User: What is the target, and where does the binder sit on it?

Advisor: It is a Micrococcaceae protein annotated as containing the DNA-binding domain of a methylated-DNA-[protein]-cysteine S-methyltransferase. The binder, a nanobody, is modelled against a mostly helical site bordered by loop residues. All structures here are computed, and the effect of each swap is inferred from them rather than measured.

User: These are the sequences, each numbered sequentially, without an antibody numbering scheme.

Target: MNEAGVQEPIEYGQAVHQLARLIPAGAVLSYGDVAELLGSGGPRQVGKAMALAPGGTPWWRVLRANGSIADPLMPVALEHWNEEKLALPEKKVDMNKFRWNPTPAAWDEIDILRSSLGNPKMSEMDDEL

Starting nanobody, our first reference: QVQLQESGGGLVQAGGSLRLSCAASGGISPLMYMAWFRQAPGKAREFAAGIVVLTGDTDYEDSVKGRFTISRDNAKNTMYLQMNSLKPEDTAVYYCAALPLNMNDPSHSADDYDYWGKGTQVTVSS

The two are predicted to dock like this:
Amino acid sequence: MNEAGVQEPIEYGQAVHQLARLIPAGAVLSYGDVAELLGSGGPRQVGKAMALAPGGTPWWRVLRANGSIADPLMPVALEHWNEEKLALPEKKVDMNKFRWNPTPAAWDEIDILRSSLGNPKMSEMDDEL
Amino acid sequence: QVQLQESGGGLVQAGGSLRLSCAASGGISPLMYMAWFRQAPGKAREFAAGIVVLTGDTDYEDSVKGRFTISRDNAKNTMYLQMNSLKPEDTAVYYCAALPLNMNDPSHSADDYDYWGKGTQVTVSS
Repeated sequence: MNEAGVQEPIEYGQAVHQLARLIPAGAVLSYGDVAELLGSGGPRQVGKAMALAPGGTPWWRVLRANGSIADPLMPVALEHWNEEKLALPEKKVDMNKFRWNPTPAAWDEIDILRSSLGNPKMSEMDDEL
Repeated sequence: QVQLQESGGGLVQAGGSLRLSCAASGGISPLMYMAWFRQAPGKAREFAAGIVVLTGDTDYEDSVKGRFTISRDNAKNTMYLQMNSLKPEDTAVYYCAALPLNMNDPSHSADDYDYWGKGTQVTVSS
């Protein structure tokens, strides 16, 4: 918020954390999937933002593209994956099987995040044929 | 962006105790490794103690093991260093530091840490 009381666009990291909170139990995204849904940034920027995720953010649902997570986090991630029926014997998640496909309602919330970052809404991008 | 601020430093006699606090603005992320480093005059910063926020797993430099205890209180967004049986060689500026674990392994090297407090002075008199 600036001195005039006008709301500023949200920071990229806040958008990453808010998108992560939308991922339902039993679904996952890669770091790259998050950037794609937000319309800007890349996997490295998403990873840096997730490192700052506050408590309560489902960090175990945002993974490397191969479905793995960093070793220091693995013991807790495995507990969550098992509870959500995501775990494989190789201590990975099958990204092709469990990648989140947002509902229309979830897409409305994603479009709010995209707009807050200054990116086009998905509906605005579909009109060009 | 996390910002770290230490408090609790001061002057204490040998054999005494101090508790340092490190407040993390924006909250302590479960994905952080948090650590205390210390720097005596004319020396490099050296690792003293560290904690994996998510698991509570701790590590200590040998000279402080058994005397120092690192802990965190996630509800208060604060990390602590309880320092007992203090010795004159513990005199240093103590720094709170943080390192993202989702992109890094825990480390004793100051160069690997992304976030630093301004430091708090601990002076242990004979």

What happens with P100V+Y115H in the binder's CDR3?

Advisor: Binder P100 rests against target A51, and binder Y115 grazes target L52. This mutant ranks worse than the reference. Valine still reaches A51, but histidine finds no stable partner, and binder M32 loses target L52. A looser fit around L52 may be the cost, though either swap could cause it.

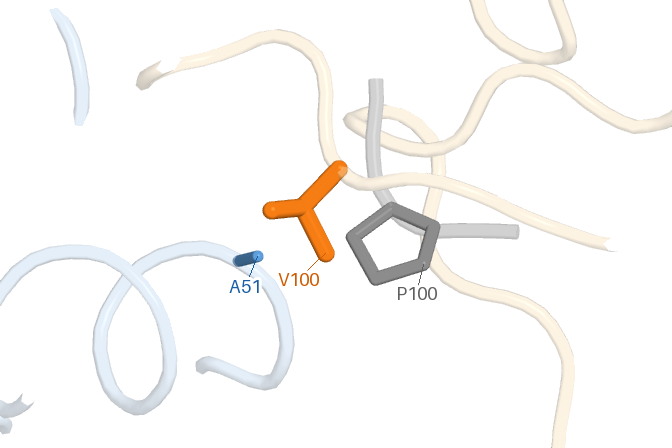
P100V beside target A51, with the old side chain gray, the new one orange and target residues blue. In every panel, a dashed line is a polar contact in that particular model; the text counts only contacts that most of the models share.

User: What about T55D in CDR2?

Advisor: Binder T55 only brushes target P72. With aspartate there, predicted binding is reduced. The faint contact persists, so contacts don't explain the drop. Perhaps a charge is unwelcome beside this nonpolar surface.

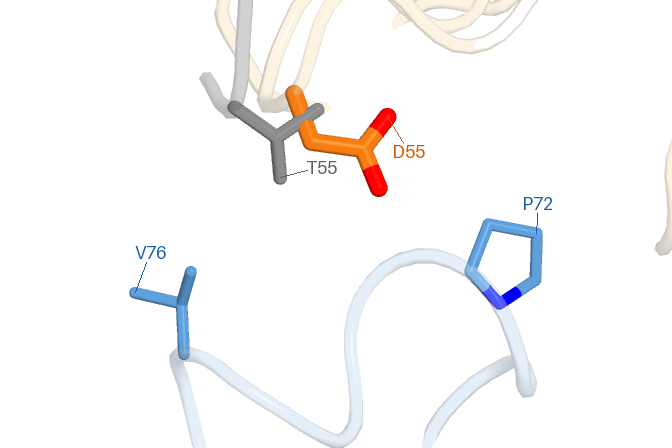
T55D with target P72 and V76.

User: How does N102Y+Y115I do?

Advisor: In CDR3, N102 hydrogen-bonds to the backbone of target G47 and touches A51, while binder Y115 skims target L52. The pair scores below the reference. Tyrosine reaches among target Y31, G47, M50, A51 and I69 and bonds to the backbone of W59 and V62, while isoleucine holds nothing steadily. There is evidently a pocket by position 102, but either tyrosine fits it awkwardly or losing Y115 outweighs the gain.

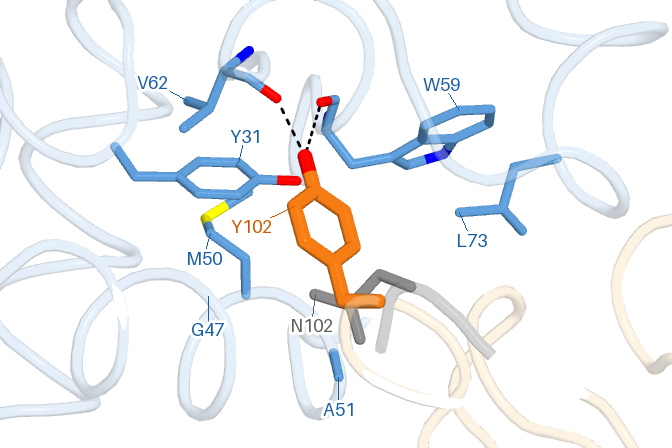
N102Y among target Y31, G47, M50, A51, W59 and V62.

User: And S29G+D105E?

Advisor: S29, in CDR1, hydrogen-bonds to the backbone of target A51 and leans on L52. D105, in CDR3, has no lasting contact. Together the swaps are predicted to improve binding, and this mutant becomes the reference. Glycine keeps only a trace of contact with A51, while the longer glutamate reaches target A70, despite the like charge of nearby D71. Extra reach or a more flexible CDR1 could be responsible.

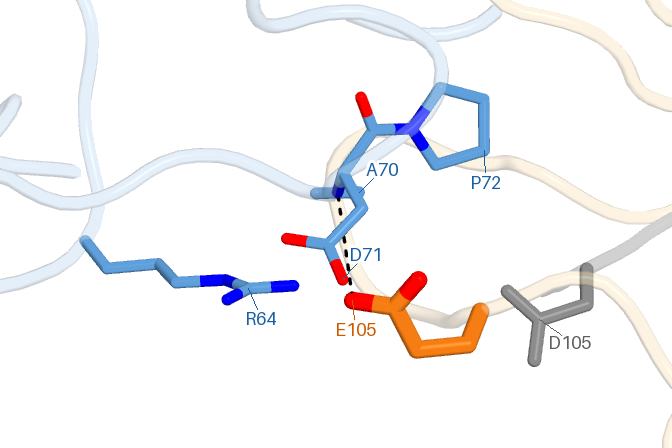
D105E with target R64, A70, D71 and P72.

User: What does L31R+E105R do to that reference?

Advisor: Binder L31, in CDR1, nestles against target A51, W59 and L73, and binder E105 lies by target A70 and D71. The mutant ranks far worse, and the prediction settles on no reliable binding position. Plausibly one arginine puts charge into a hydrophobic patch, or the other is repelled by target R64, but there are no dependable contacts to judge by.

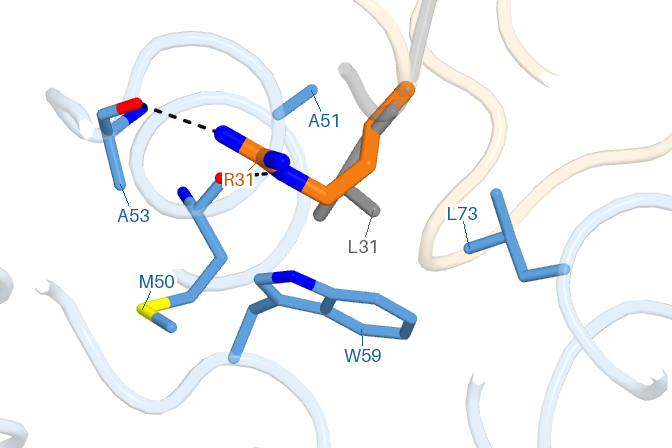
L31R with target M50, A51, W59 and L73.

User: What about E105I+D114Y?

Advisor: Binder E105 touches target A70 near D71, and D114, also in CDR3, just reaches target K48. Predicted binding is essentially unchanged, so the reference stays. Neither new side chain keeps a partner, and binder V52 slips off target P72. The two acids may contribute little in this reference, or the swaps may offset each other.

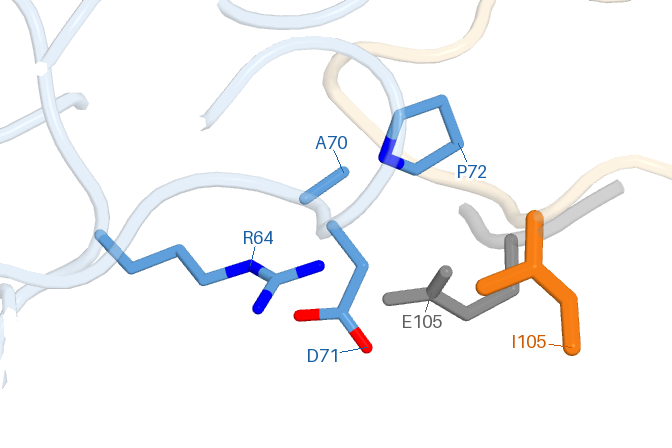
E105I with target R64, A70, D71 and P72.

User: How does N102H fare alone?

Advisor: In the current reference, binder N102 hydrogen-bonds to target Y31 and the G47 backbone, and touches A51. Histidine is predicted to bind better and is carried forward. It fills the pocket lined by target Y31, M50, A51, W59, V62 and I69, with hydrogen bonds to Y31 and the backbone of W59, V62 and A70. Binder P100 also gains target K48, and binder M103 gains target P43 and a bond to Y31. The compact ring probably fills the space while satisfying its polar groups, seating the loop more snugly.

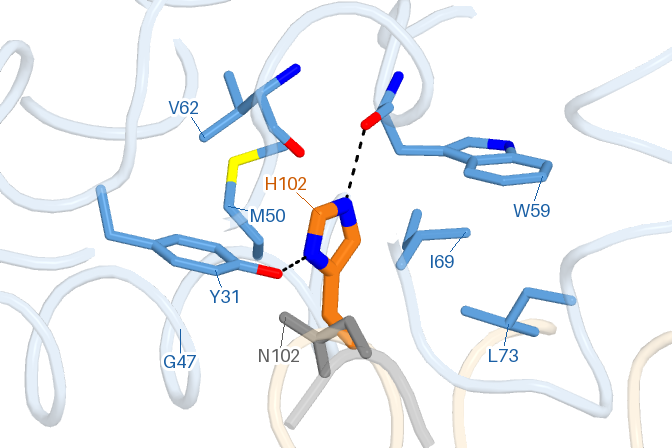
N102H among target Y31, M50, W59, V62 and I69.

User: What about G27L+E105Q?

Advisor: G27, in CDR1, grazes target L52. Binder E105 now forms a salt bridge with target R64, lies against A70 and D71, and bonds to the D71 backbone. The mutant scores far below the reference. Leucine reaches target P54, and glutamine keeps D71 but loses the salt bridge. Binder H102 also lets go of target A51 and A70. The missing charge is a likely cause, though G27L may contribute.

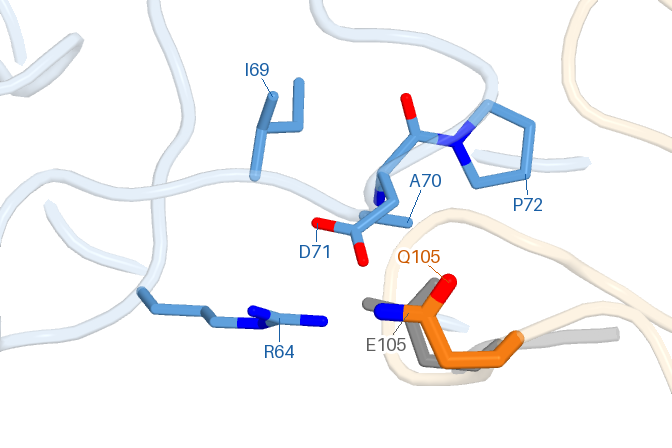
E105Q with target R64, A70 and D71.

User: And G27L+L101Y?

Advisor: Binder G27 skims target L52, and L101, in CDR3, sits against target P72 and L73. This combination is predicted to impair binding. The new leucine has no steady partner, while tyrosine keeps both contacts and adds target A70. Binder P100 trades target K48 for L52, and binder M32 loses target A51 and L52. Added bulk at either position may shift the neighboring residues.

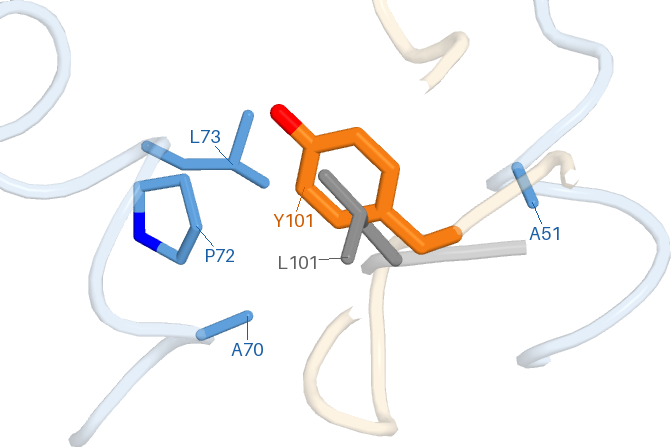
L101Y with target A70, P72 and L73.

User: What does V52Y do?

Advisor: Binder V52, in CDR2, rests on target P72. Predicted binding is sharply reduced. Tyrosine still touches P72, but binder L101 loses target P72 and L73, and binder P100 loses target K48. The large ring seems to crowd CDR3 away from its partners.

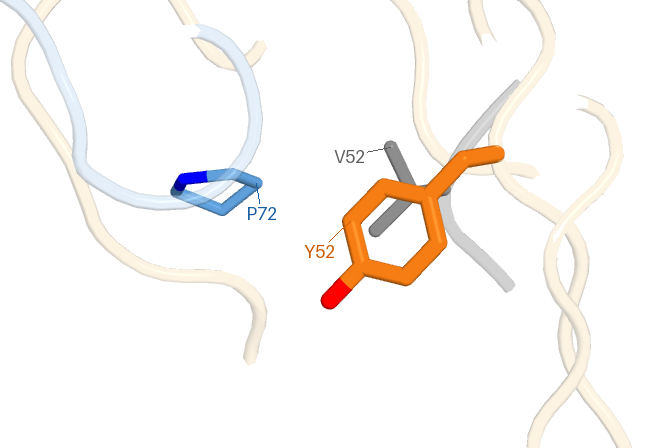
V52Y beside target P72.

User: And D114E?

Advisor: Binder D114 makes a salt bridge with target K48 in this reference. The mutant ranks about the same and is not carried forward. Glutamate keeps the bridge and also lies along the lysine. The flexible lysine can probably meet an acid of either length.

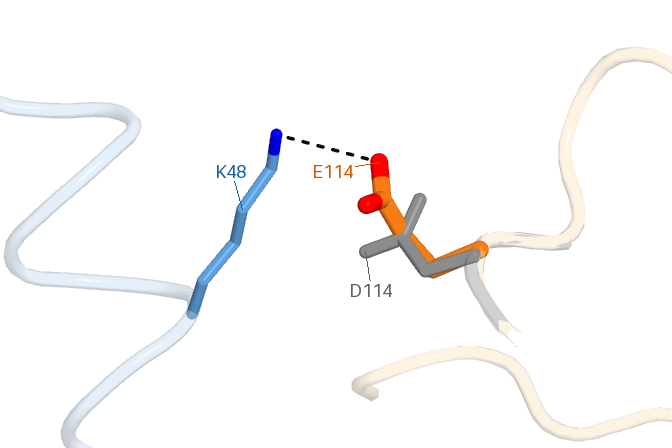
D114E beside target K48.

User: What about P100V on its own?

Advisor: Binder P100 now lies against target K48. Valine scores below the reference. It touches target A51 instead, while binder M32 loses A51 and binder M103 loses its backbone bond to target Y31. Proline's rigid ring may hold CDR3 in shape, which would also fit the earlier P100V+Y115H result.

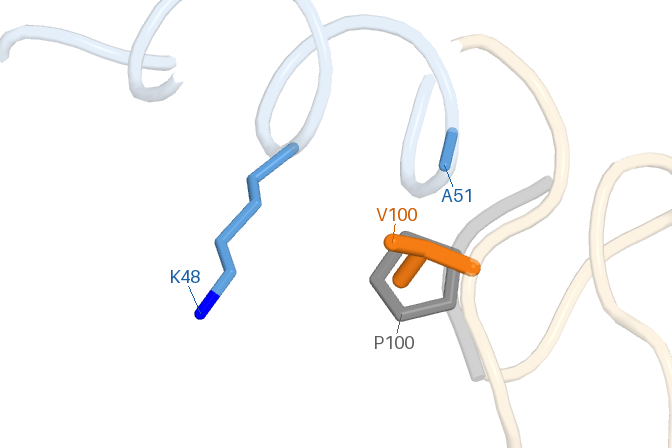
P100V with target K48 and A51.

User: How about L31F+H102I?

Advisor: Binder L31 contacts target A51, W59 and L73, and binder H102 fills the pocket with its network of hydrogen bonds. The mutant is predicted to bind far worse. Phenylalanine loses L73. Isoleucine keeps target Y31, M50 and A51 but misses W59, V62 and I69. Binder M103 loses its backbone bonds to target Y31 and R64, although binder D114 gains a salt bridge to target R44. Branched isoleucine may be too short for the pocket, or phenylalanine too bulky for its patch.

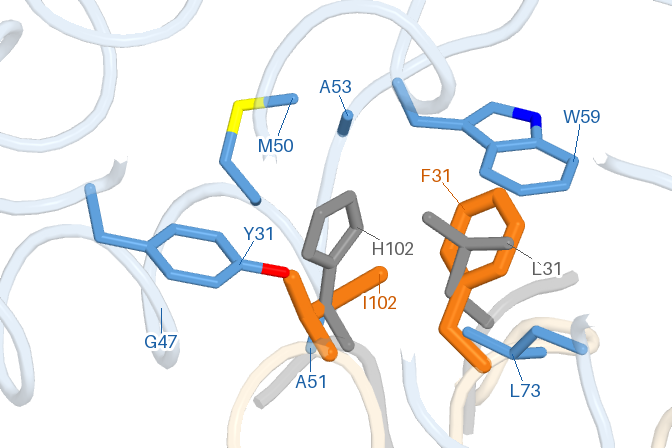
H102I and L31F with target Y31, M50, A51, W59 and L73.

User: What happens with Y115N?

Advisor: Binder Y115 has only glancing contact with target K48 and L52. The swap is predicted to impair binding. Asparagine holds neither, and binder H102 loses some of its contact with target A51, W59 and A70. The tyrosine may brace CDR3, so its loss could also have hurt the earlier mutants carrying Y115H and Y115I.

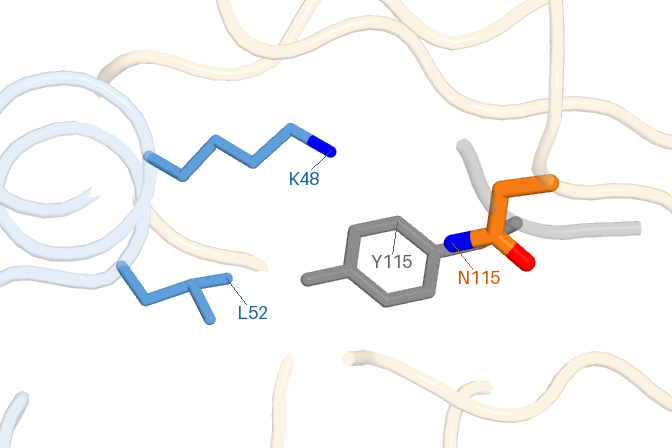
Y115N with target K48 and L52.

User: And E105L?

Advisor: Binder E105 pairs with target R64 and contacts A70 and D71. The leucine mutant ranks far worse. It merely brushes target D71 and P72, and binder H102 shifts toward target G47, losing A51, V62 and its bond to W59. The salt bridge probably helps anchor the loop, as the E105Q mutant also suggests. E105I was tolerated alongside D114Y, but in a reference that lacked this bridge.

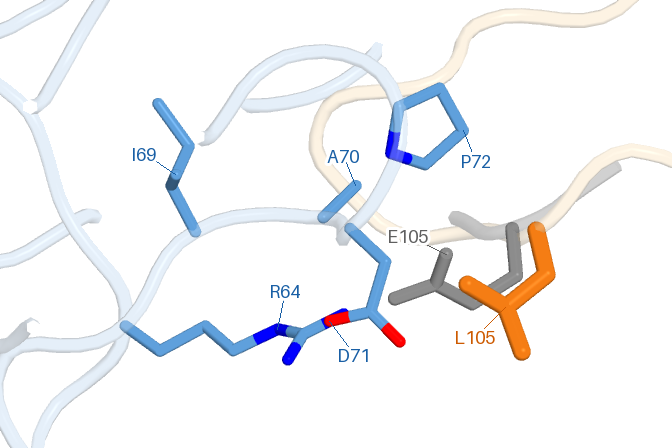
E105L with target R64, A70, D71 and P72.

User: What about H102M+M103F?

Advisor: Binder H102 occupies the pocket. Its neighbor M103 lies against target Y31, P43, R44 and G47, with backbone bonds to Y31 and R64. Predicted binding is improved, making this the reference. Methionine contacts target Y31, G47, M50, A51, W59 and I69, keeping only its backbone bond to Y31. Phenylalanine covers target Y31, P43 and R44. A flexible chain in the pocket and a flat ring beside it may make up for the lost hydrogen bonds, though neither swap can be credited alone.

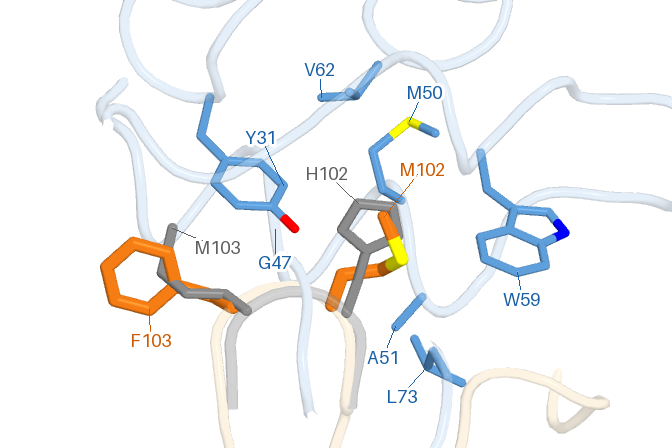
H102M and M103F with target Y31, G47, M50, A51 and W59.

User: How does V52H+Y115G do?

Advisor: Binder V52 touches target P72, and binder Y115 now rests against target K48. The mutant scores far below the reference, and its placement on the target is too uncertain to read contacts from. Crowding at 52 and lost support at 115 would both fit the earlier single swaps.

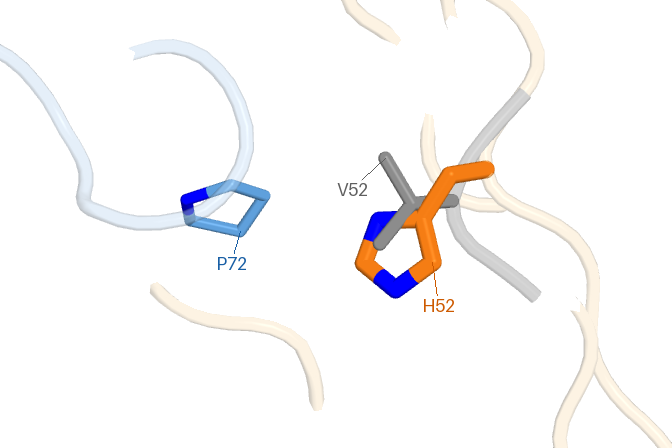
V52H beside target P72.

User: And L54I+L101Y?

Advisor: Binder L54, in CDR2, contacts target W59, L73 and V76, and binder L101 contacts target P72 and L73. Predicted binding is greatly reduced. Isoleucine loses L73, while tyrosine keeps both partners. Binder M102 loses target W59, I69 and its bond to Y31, although binder F103 gains a backbone bond to target R64. Either change in shape may partly lift the methionine from its pocket.

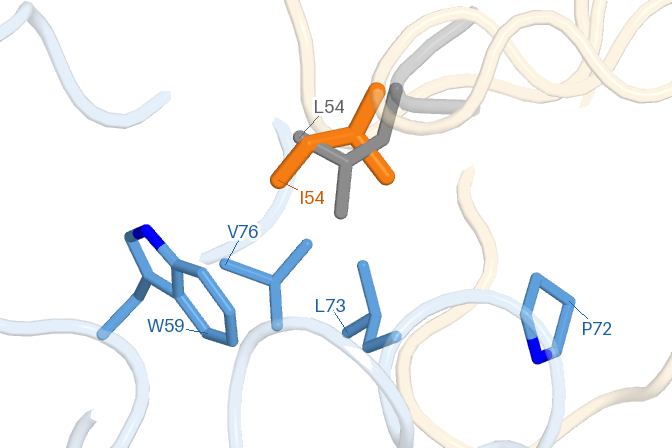
L54I with target W59, L73 and V76.

User: Which design is best overall?

Advisor: The one carrying S29G+N102M+M103F+D105E relative to the start. It ranks far better than the starting nanobody, and its interface is predicted with confidence.

Its sequence: QVQLQESGGGLVQAGGSLRLSCAASGGIGPLMYMAWFRQAPGKAREFAAGIVVLTGDTDYEDSVKGRFTISRDNAKNTMYLQMNSLKPEDTAVYYCAALPLMFNEPSHSADDYDYWGKGTQVTVSS

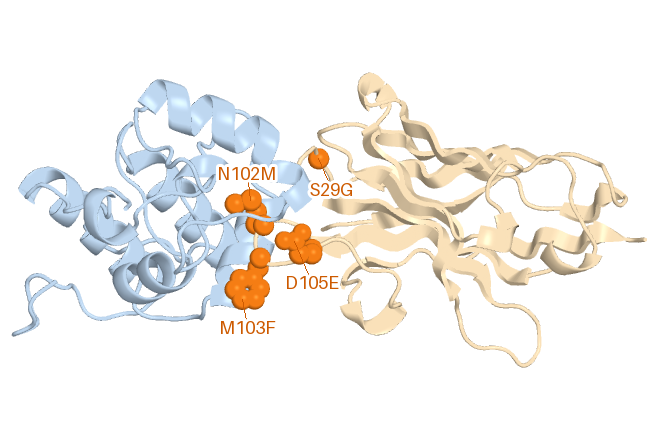
The whole final complex, with the target pale blue, the binder pale orange and side chains that differ from the start as orange spheres.

User: So what does this target want from a binder?

Advisor: The predictions favor a CDR3 that fills the pocket around target Y31, M50, A51, W59 and I69. At binder position 102, histidine suits it, as does methionine paired with F103 over target Y31, P43 and R44. Tyrosine and isoleucine at 102 appear only in unfavorable pairs, so their own effects remain uncertain.

The predictions also favor glutamate at binder 105 facing target R64, while either acid serves at 114 opposite target K48. Binder P100 and Y115 are best kept, probably for loop support. Binder L31, L54 and L101 and the small V52 cover the hydrophobic surface of target A51, W59, P72, L73 and V76.

The changes to avoid, by these predictions, are a large ring at binder 52, aspartate at 55 and loss of the charge at 105 once it pairs with target R64. Replacing the three leucines also looks risky, though each is changed only in combination. Extra contact at one position is little help when the rest of CDR3 loses its seat.